# Mutating a nanobody against ArsC2

The starting design is a 114-residue nanobody modelled against the bacterial arsenate-mycothiol transferase ArsC2.

Target sequence: MKKRVLFLCTGNSCRSQMGEGLLRHQFGDHFEALSAGSKPSGYVHPKAIEAMAELGIDISDYRSKSINEYVPPAGEQPDLVISVCDSAAEECPTFPGKVERIHIPFDDPAHAEGTEEEIMAVFRRVRDEIKAMVEERFGE

Starting nanobody: QVQLQESGGGLVQAGGSLRLSCAASGSISSLDYMGWYRQAPGKQREFVAISRDGFTLAAGSVKGRFTISRDNAKNTVYLQMNSLEPEDTAVYYCNVFQGRDGYWGQGTQVTVSA

Folding the sequences together gives this model.
Amino acid sequence: MKKRVLFLCTGNSCRSQMGEGLLRHQFGDHFEALSAGSKPSGYVHPKAIEAMAELGIDISDYRSKSINEYVPPAGEQPDLVISVCDSAAEECPTFPGKVERIHIPFDDPAHAEGTEEEIMAVFRRVRDEIKAMVEERFGE
Amino acid sequence: QVQLQESGGGLVQAGGSLRLSCAASGSISSLDYMGWYRQAPGKQREFVAISRDGFTLAAGSVKGRFTISRDNAKNTVYLQMNSLEPEDTAVYYCNVFQGRDGYWGQGTQVTVSA
Repeated sequence: MKKRVLFLCTGNSCRSQMGEGLLRHQFGDHFEALSAGSKPSGYVHPKAIEAMAELGIDISDYRSKSINEYVPPAGEQPDLVISVCDSAAEECPTFPGKVERIHIPFDDPAHAEGTEEEIMAVFRRVRDEIKAMVEERFGE
Repeated sequence: QVQLQESGGGLVQAGGSLRLSCAASGSISSLDYMGWYRQAPGKQREFVAISRDGFTLAAGSVKGRFTISRDNAKNTVYLQMNSLEPEDTAVYYCNVFQGRDGYWGQGTQVTVSA
């Protein structure tokens, strides 16, 4: 049985989607990777899609969705929630069963300013930071 | 400020084709993303295809059937949809991401009958 790990951010468009893709790609044989938003944006950000595609990871079929989809009885709760921004940690719902929660915040790349290349560089940096966290926490 | 107008939606039988167009007003660079998302009734909006200079991608669910293209001189993005299936029924939204700003059209309905 795979441990169910859910990445939670506000919009479920960038950071949590990249977390889901990275965990699934690297450790999907051992973990079930999930993501959700406390206030979902309703789309996966194209710069997140491109940043992940650069690593050969396709998240283009992922969905921006509410954390409430994982609150019983609407759905099956996760075993672990990793909140990746401060507001998501505060907005995470109470689950009826045991759910471990950890908070590991990252910059919001969707709020980056600058040229297109400067903004994309922020997406790549945040992607790489999440990748390192996933490797450290879920690797040996 | 970018304003988007989709066109080309409609009713088509399964196996048919449609071509969507989206004209953008305002200043659009070839490095800006232009693309398509869709939303079926009762479902979440999902990515369909995106294009910018140096990067083009279609979602796995439509790869090989849908083709995105752009005419940068006209600030227009197209979606050629072939081999349409009833599961492709949705409102299709044109999208531009320019820096940190995202712009959306009002959508065009595509209905694929069995």

Numbering runs sequentially along each chain, without an antibody scheme. All structures and binding effects here are computed, not observed.

The nanobody sits over the target's Tyr43–His45 loop and the following helix, which carries Pro46, Lys47, Ile49 and Glu50. Its three binding loops, CDR1 to CDR3, surround this patch, with CDR3 also reaching the target's Glu113 and Glu116. Its framework touches the target's Tyr43, Val44, Ile49, Ser60, Asp61 and Glu69.

Each round mutates the baseline, the best nanobody so far.

## Round 1

Q: Binder Arg100, in CDR3, forms a salt bridge with the target's Glu113. Is glycine in place of Arg100 predicted to bind better or worse?

A: Neither; the prediction is about the same, and the baseline stays. Glycine only grazes the target's His45 and Ala110, so the lost salt bridge appears dispensable.

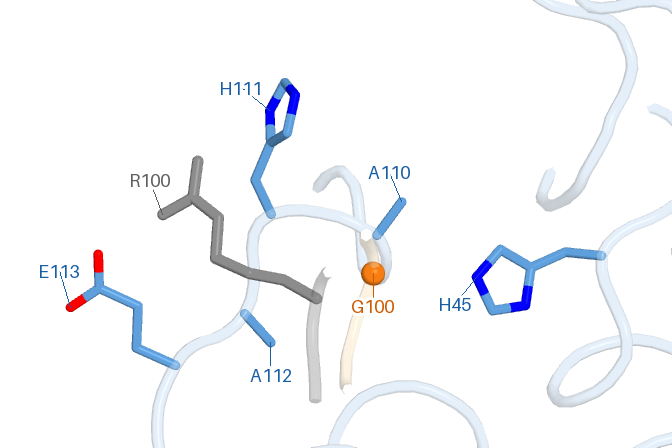
Glycine in place of Arg100 near target His45, Ala110 and Glu113, with the old side chain gray, the new residue orange and the target's residues blue. Throughout, dashed lines are the polar contacts of just the one model drawn; the discussion ignores those that don't recur across predictions.

## Round 2

Q: Binder Phe55, in CDR2, rests against the target's Glu50 and Ala53. Does arginine in place of Phe55 compromise predicted binding?

A: No, it roughly matches the baseline, which stays. Arginine finds no stable contact, even with acidic Glu50, suggesting that the ring contributes little overall.

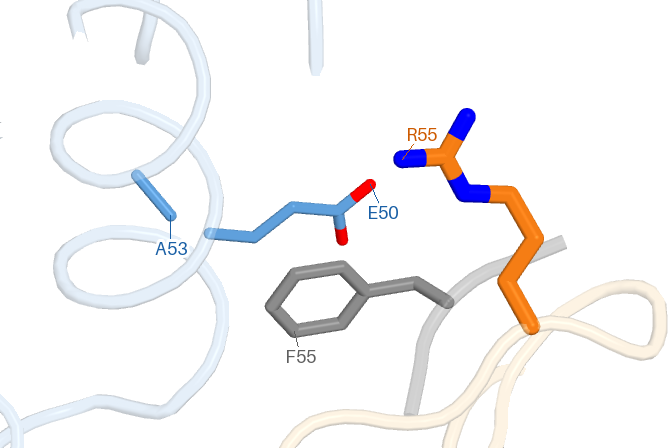
Arginine in place of Phe55, with target Glu50 and Ala53.

## Round 3

Q: Binder Arg52, in CDR2, forms a salt bridge with the target's Glu50, while CDR3's Phe97 covers the target's Tyr43, His45 and Pro46. What are glutamate in place of Arg52 and glycine in place of Phe97 likely to do?

A: They greatly diminish predicted binding and are dropped. No reliable pose emerges. Charge repulsion from Glu50 and loss of the ring are both plausible causes.

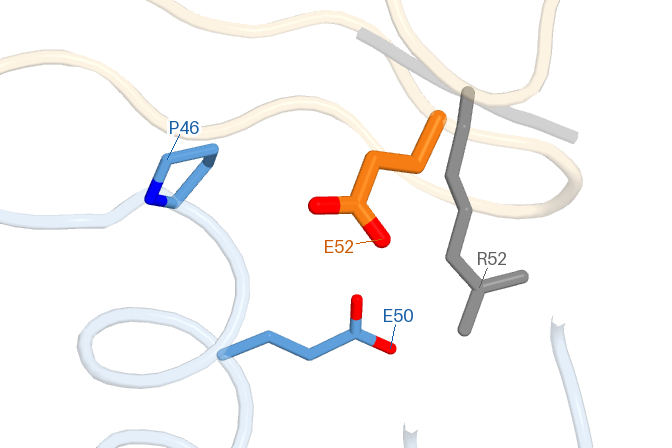
Glutamate in place of Arg52, laid onto the baseline's pose, with target Pro46 and Glu50.

## Round 4

Q: Binder Leu31, in CDR1, brushes the target's Glu116. Characterise the effect of phenylalanine in place of Leu31 together with glutamine in place of Phe97, the ring over the target's Tyr43, His45 and Pro46.

A: Very unfavourable: predicted binding suffers badly, and the baseline stays. The nanobody cannot be placed with confidence. Polar glutamine may cover the patch poorly, but either mutation could be responsible.

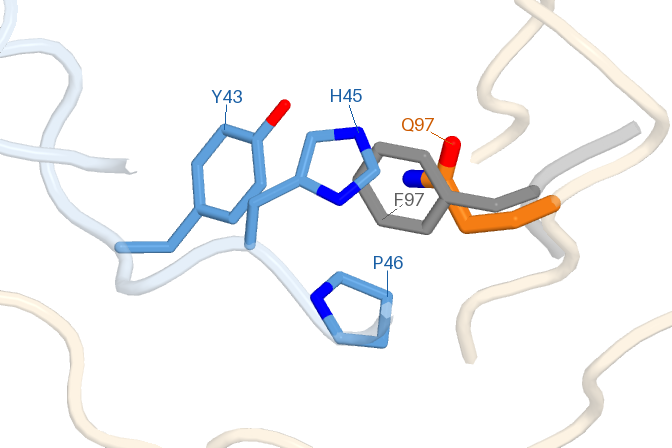
Glutamine in place of Phe97, with target Tyr43, His45 and Pro46.

## Round 5

Q: Binder Tyr33, in CDR1, lies against the target's Pro46 and Lys47 and hydrogen-bonds to its Glu50. Should glutamine in place of Tyr33 bind better or worse?

A: Far worse, by prediction, so tyrosine stays. The pose becomes uncertain. Glutamine can donate a hydrogen bond, but probably lacks the reach and flat surface of tyrosine.

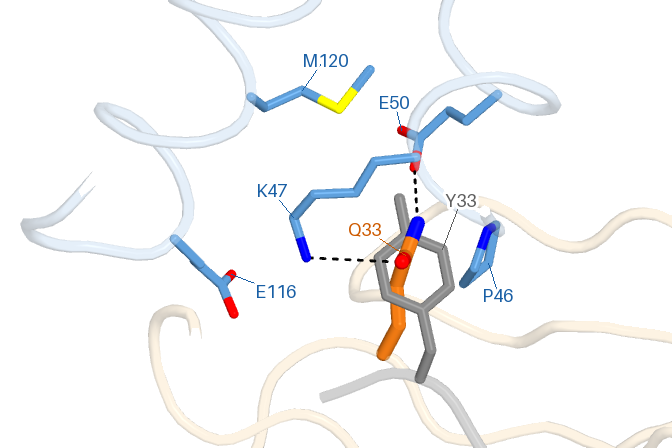
Glutamine in place of Tyr33, with target Pro46, Lys47 and Glu50.

## Round 6

Q: Binder Phe97 covers the target's Tyr43, His45 and Pro46, and CDR3's Gly99 makes a backbone hydrogen bond to the target's Glu116. Do isoleucine in place of Phe97 and asparagine in place of Gly99 compromise binding?

A: Yes, severely in the prediction, and neither is kept. No dependable pose results. Branched isoleucine may fit poorly, or asparagine may strain the loop.

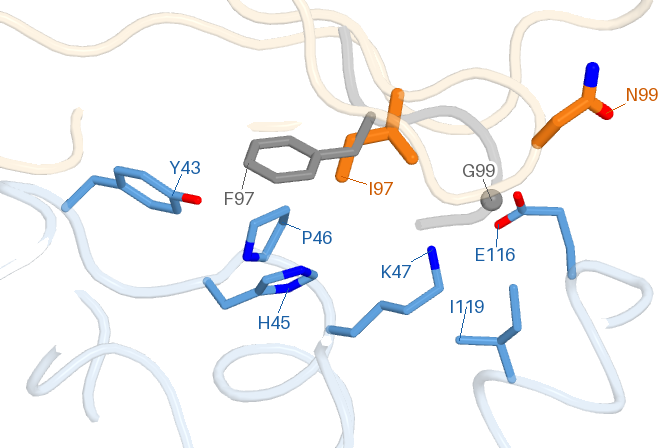
Isoleucine in place of Phe97 and asparagine in place of Gly99, laid onto the baseline's pose, with target Tyr43, His45, Pro46 and Glu116.

## Round 7

Q: Binder Phe55 touches the target's Glu50 and Ala53, and binder Phe97 its Tyr43, His45 and Pro46. What are asparagine in place of Phe55 and valine in place of Phe97 likely to do?

A: They sharply diminish predicted binding, so the baseline holds. The pose is unresolved. Since position 55 tolerates arginine, valine is the likelier culprit, though it is not tested alone.

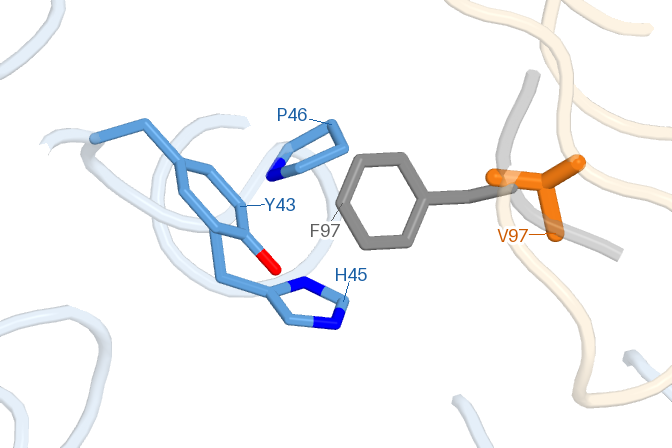
Valine in place of Phe97, with target Tyr43, His45 and Pro46.

## Round 8

Q: Characterise the effect of tyrosine in place of Phe97, which adds a hydroxyl to the binder ring lying on the target's Tyr43, His45 and Pro46.

A: Strongly unfavourable for predicted binding; phenylalanine stays. No trustworthy pose remains. An aromatic ring is apparently not enough, perhaps because this spot offers a hydroxyl neither room nor a partner.

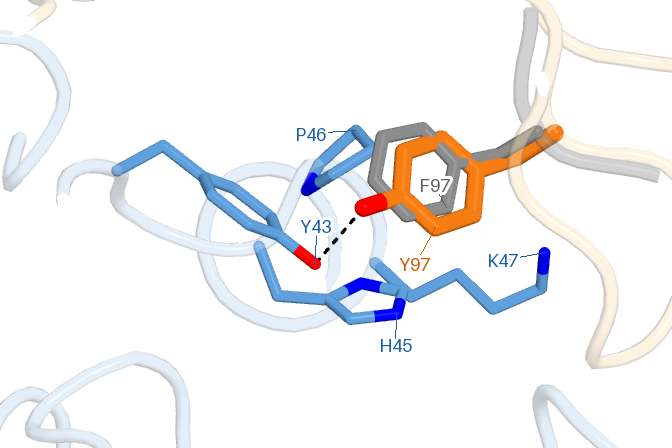
Tyrosine in place of Phe97, with target Tyr43, His45 and Pro46.

## Round 9

Q: With binder Phe97 still against the target's Tyr43, His45 and Pro46, would proline in place of Phe97 bind better or worse?

A: Predicted binding drops steeply, and proline is discarded. The model settles on no clear pose. Proline offers less surface and restricts the backbone, consistent with a site that needs a close fit.

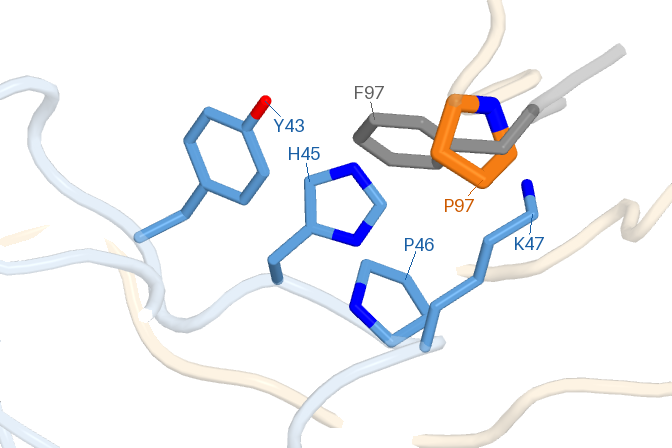
Proline in place of Phe97, with target Tyr43, His45 and Pro46.

## Round 10

Q: Binder Gln98, in CDR3, only skims the target's Glu116. Does arginine in place of Gln98 compromise predicted binding?

A: No, it is about level, and the baseline stays. Arginine also just skims Glu116, so the opposite charges seem to gain nothing.

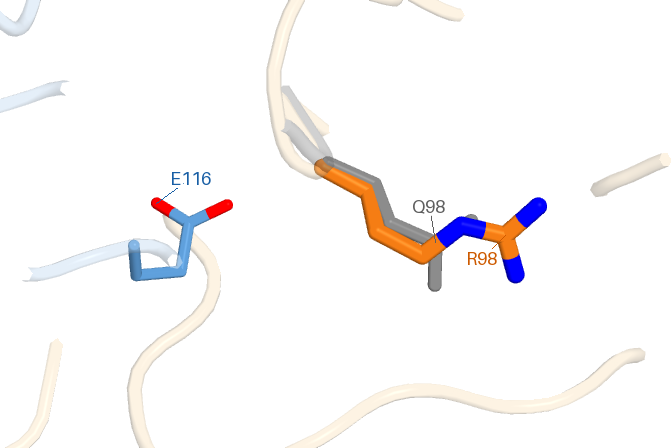
Arginine in place of Gln98, with target Glu116.

## Round 11

Q: Binder Phe55 meets the target's Glu50 and Ala53, and binder Gly99 bonds through its backbone to the target's Glu116. What are leucine in place of Phe55 and alanine in place of Gly99 likely to do?

A: They enhance predicted binding, and both enter the baseline. Leucine packs against Glu50, as binder Tyr33 and Leu57 now do, and alanine keeps the backbone bond. Tyr33 leaves target Pro46, while binder Gly60 loses its bond to target Asp61 and binder Glu46 nears that like-charged residue. Closer packing around Glu50 may outweigh these costs, but this round cannot divide the credit.

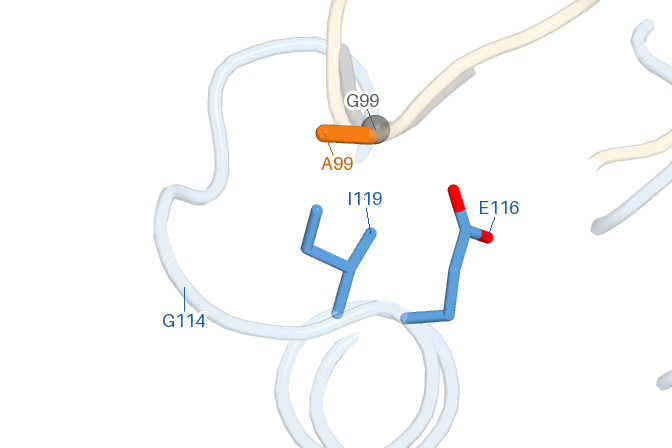
Alanine in place of Gly99, with target Gly114, Glu116 and Ile119.

## Round 12

Q: Binder Tyr33 now lies against the target's Lys47 and Glu50, hydrogen-bonding to the latter. Characterise the effect of phenylalanine in place of Tyr33.

A: Very unfavourable: predicted binding falls sharply, and tyrosine stays. The pose is no longer reliable. Only the hydroxyl is removed, which suggests that its bond to Glu50 matters greatly.

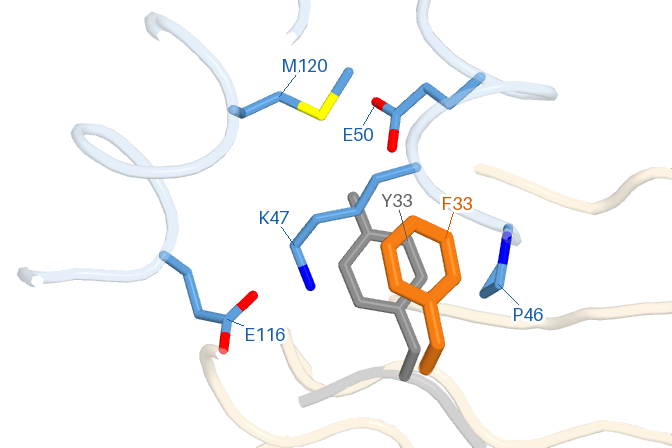
Phenylalanine in place of Tyr33, with target Pro46, Lys47 and Glu50.

## Round 13

Q: Binder Leu31 grazes the target's Glu116, and binder Phe97 covers its Tyr43, His45 and Pro46. Should alanine in place of Leu31 with serine in place of Phe97 bind better or worse?

A: Far worse, by prediction; neither is kept. No convincing pose appears. Losing Phe97 could suffice, leaving alanine's own effect unknown.

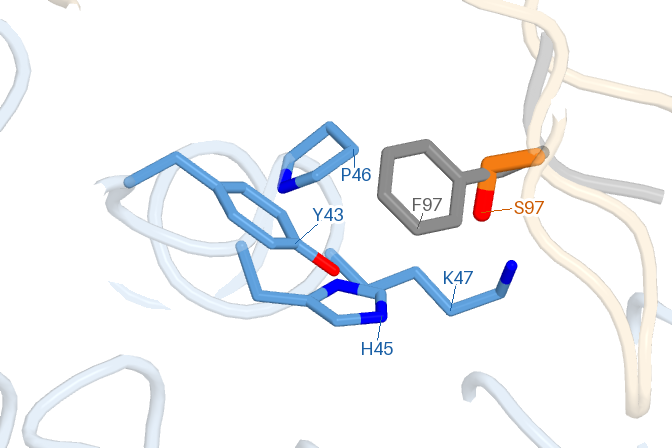
Serine in place of Phe97, with target Tyr43, His45 and Pro46.

## Round 14

Q: Binder Ala99 makes a backbone hydrogen bond to the target's Glu116. Does glycine in place of Ala99 compromise predicted binding?

A: No, it is an improvement and becomes the baseline. The bond persists, so the contacts do not explain the gain; glycine's flexibility may suit the loop. Leu55 is now the only difference from the start, which credits it with the gain in round 11.

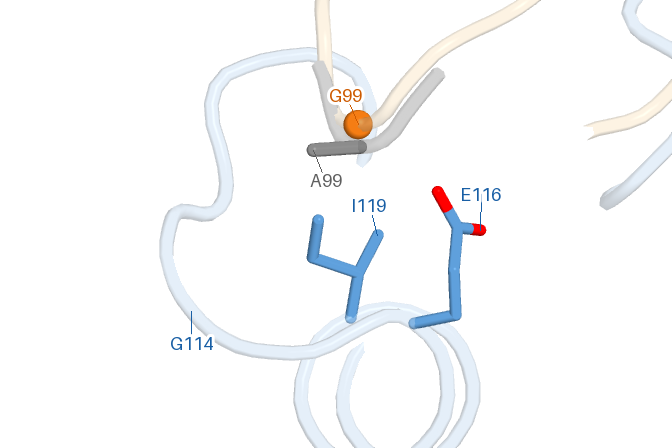
Glycine in place of Ala99, with target Gly114, Glu116 and Ile119.

## Round 15

Q: Binder Ile50, in CDR2, presses on the target's Pro46. What is alanine in place of Ile50 likely to do?

A: It enhances predicted binding and joins Leu55 in the baseline. Alanine hardly reaches Pro46, but binder Leu57 now packs there. Binder Gly60 regains its backbone bond to target Asp61, while binder Gln44 leaves target Arg63. The smaller side chain may let its neighbours settle closer.

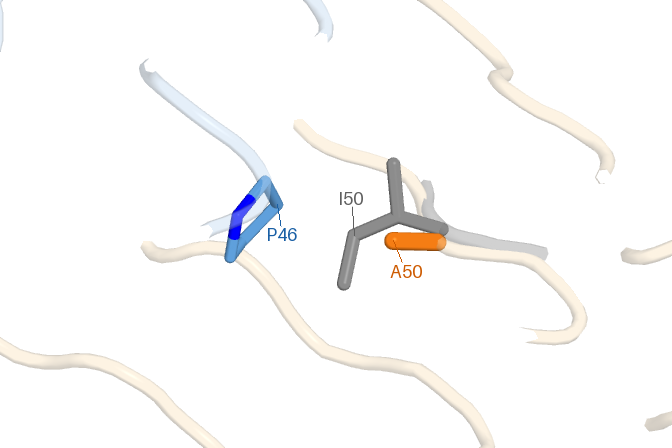
Alanine in place of Ile50, with target Pro46.

## Round 16

Q: Binder Asp32, in CDR1, sits near the target's like-charged Glu116, and binder Leu55 rests on the target's Glu50. Characterise the effect of glutamate in place of Asp32 with lysine in place of Leu55.

A: Strongly unfavourable for predicted binding; both are dropped. Glutamate presses against Glu116, and lysine finds no lasting partner. Despite new framework contacts, binder Leu31 leaves Glu116, and binder Tyr33 loses target Lys47 and its bond to Glu50. Repulsion and lost packing may both contribute.

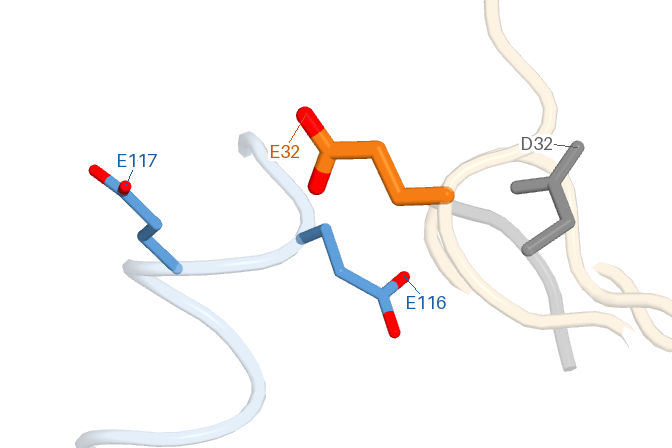
Glutamate in place of Asp32, with target Glu116 and Glu117.

## Round 17

Q: Binder Tyr33 touches the target's Pro46 and Lys47 and hydrogen-bonds to its Glu50. Would glutamate in place of Tyr33 bind better or worse?

A: Worse; predicted binding drops, and tyrosine stays. Glutamate keeps the packing and, like binder Asp32, forms a salt bridge with Lys47, but it sits near negative Glu50. Binder Leu55 and Leu57 lose contact with Glu50 and Pro46 respectively. The salt bridges may preserve a pose that glutamine and phenylalanine cannot, without making up for the lost hydrogen bond.

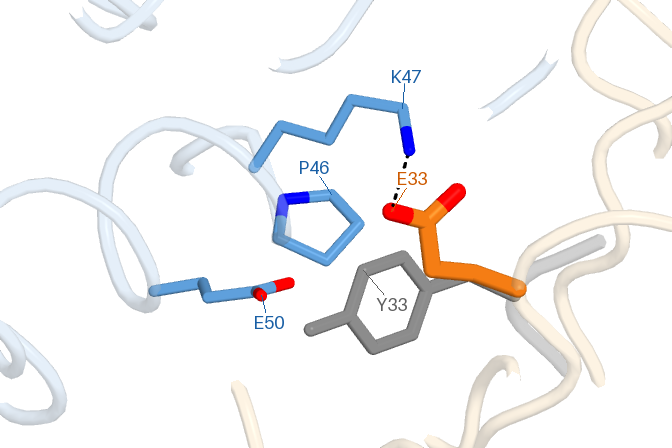
Glutamate in place of Tyr33, with target Pro46, Lys47 and Glu50.

## What the target wants

The best design comes from round 15, with alanine in place of Ile50 and leucine in place of Phe55. It has a confidently modelled interface and far better predicted binding than the start.

Final nanobody: QVQLQESGGGLVQAGGSLRLSCAASGSISSLDYMGWYRQAPGKQREFVAASRDGLTLAAGSVKGRFTISRDNAKNTVYLQMNSLEPEDTAVYYCNVFQGRDGYWGQGTQVTVSA

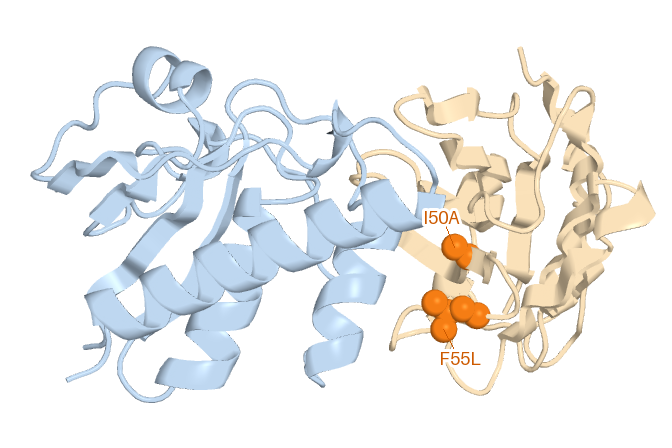
The final complex, with the target pale blue, the binder pale orange and side chains differing from the start as orange spheres.

The predictions favour two binder anchors: Phe97 over the target's Tyr43, His45 and Pro46, and Tyr33 against its Pro46 and Lys47, hydrogen-bonded to Glu50. Even exchanging phenylalanine and tyrosine is very costly at either position.

In CDR2, they favour leucine at 55 against the target's Glu50, and small alanine at 50, with binder Leu57 covering the target's Pro46. In CDR3, glycine is preferred to alanine at 99. Binder Arg52 and the framework contacts remain in the final model, but their individual worth is untested.

Positive charge near this acidic surface brings no automatic benefit: arginine adds nothing at 55 or 98 and is dispensable at 100. The predictions argue against replacing either anchor, and, less conclusively, against pushing acidic side chains toward the target's Glu50 or Glu116.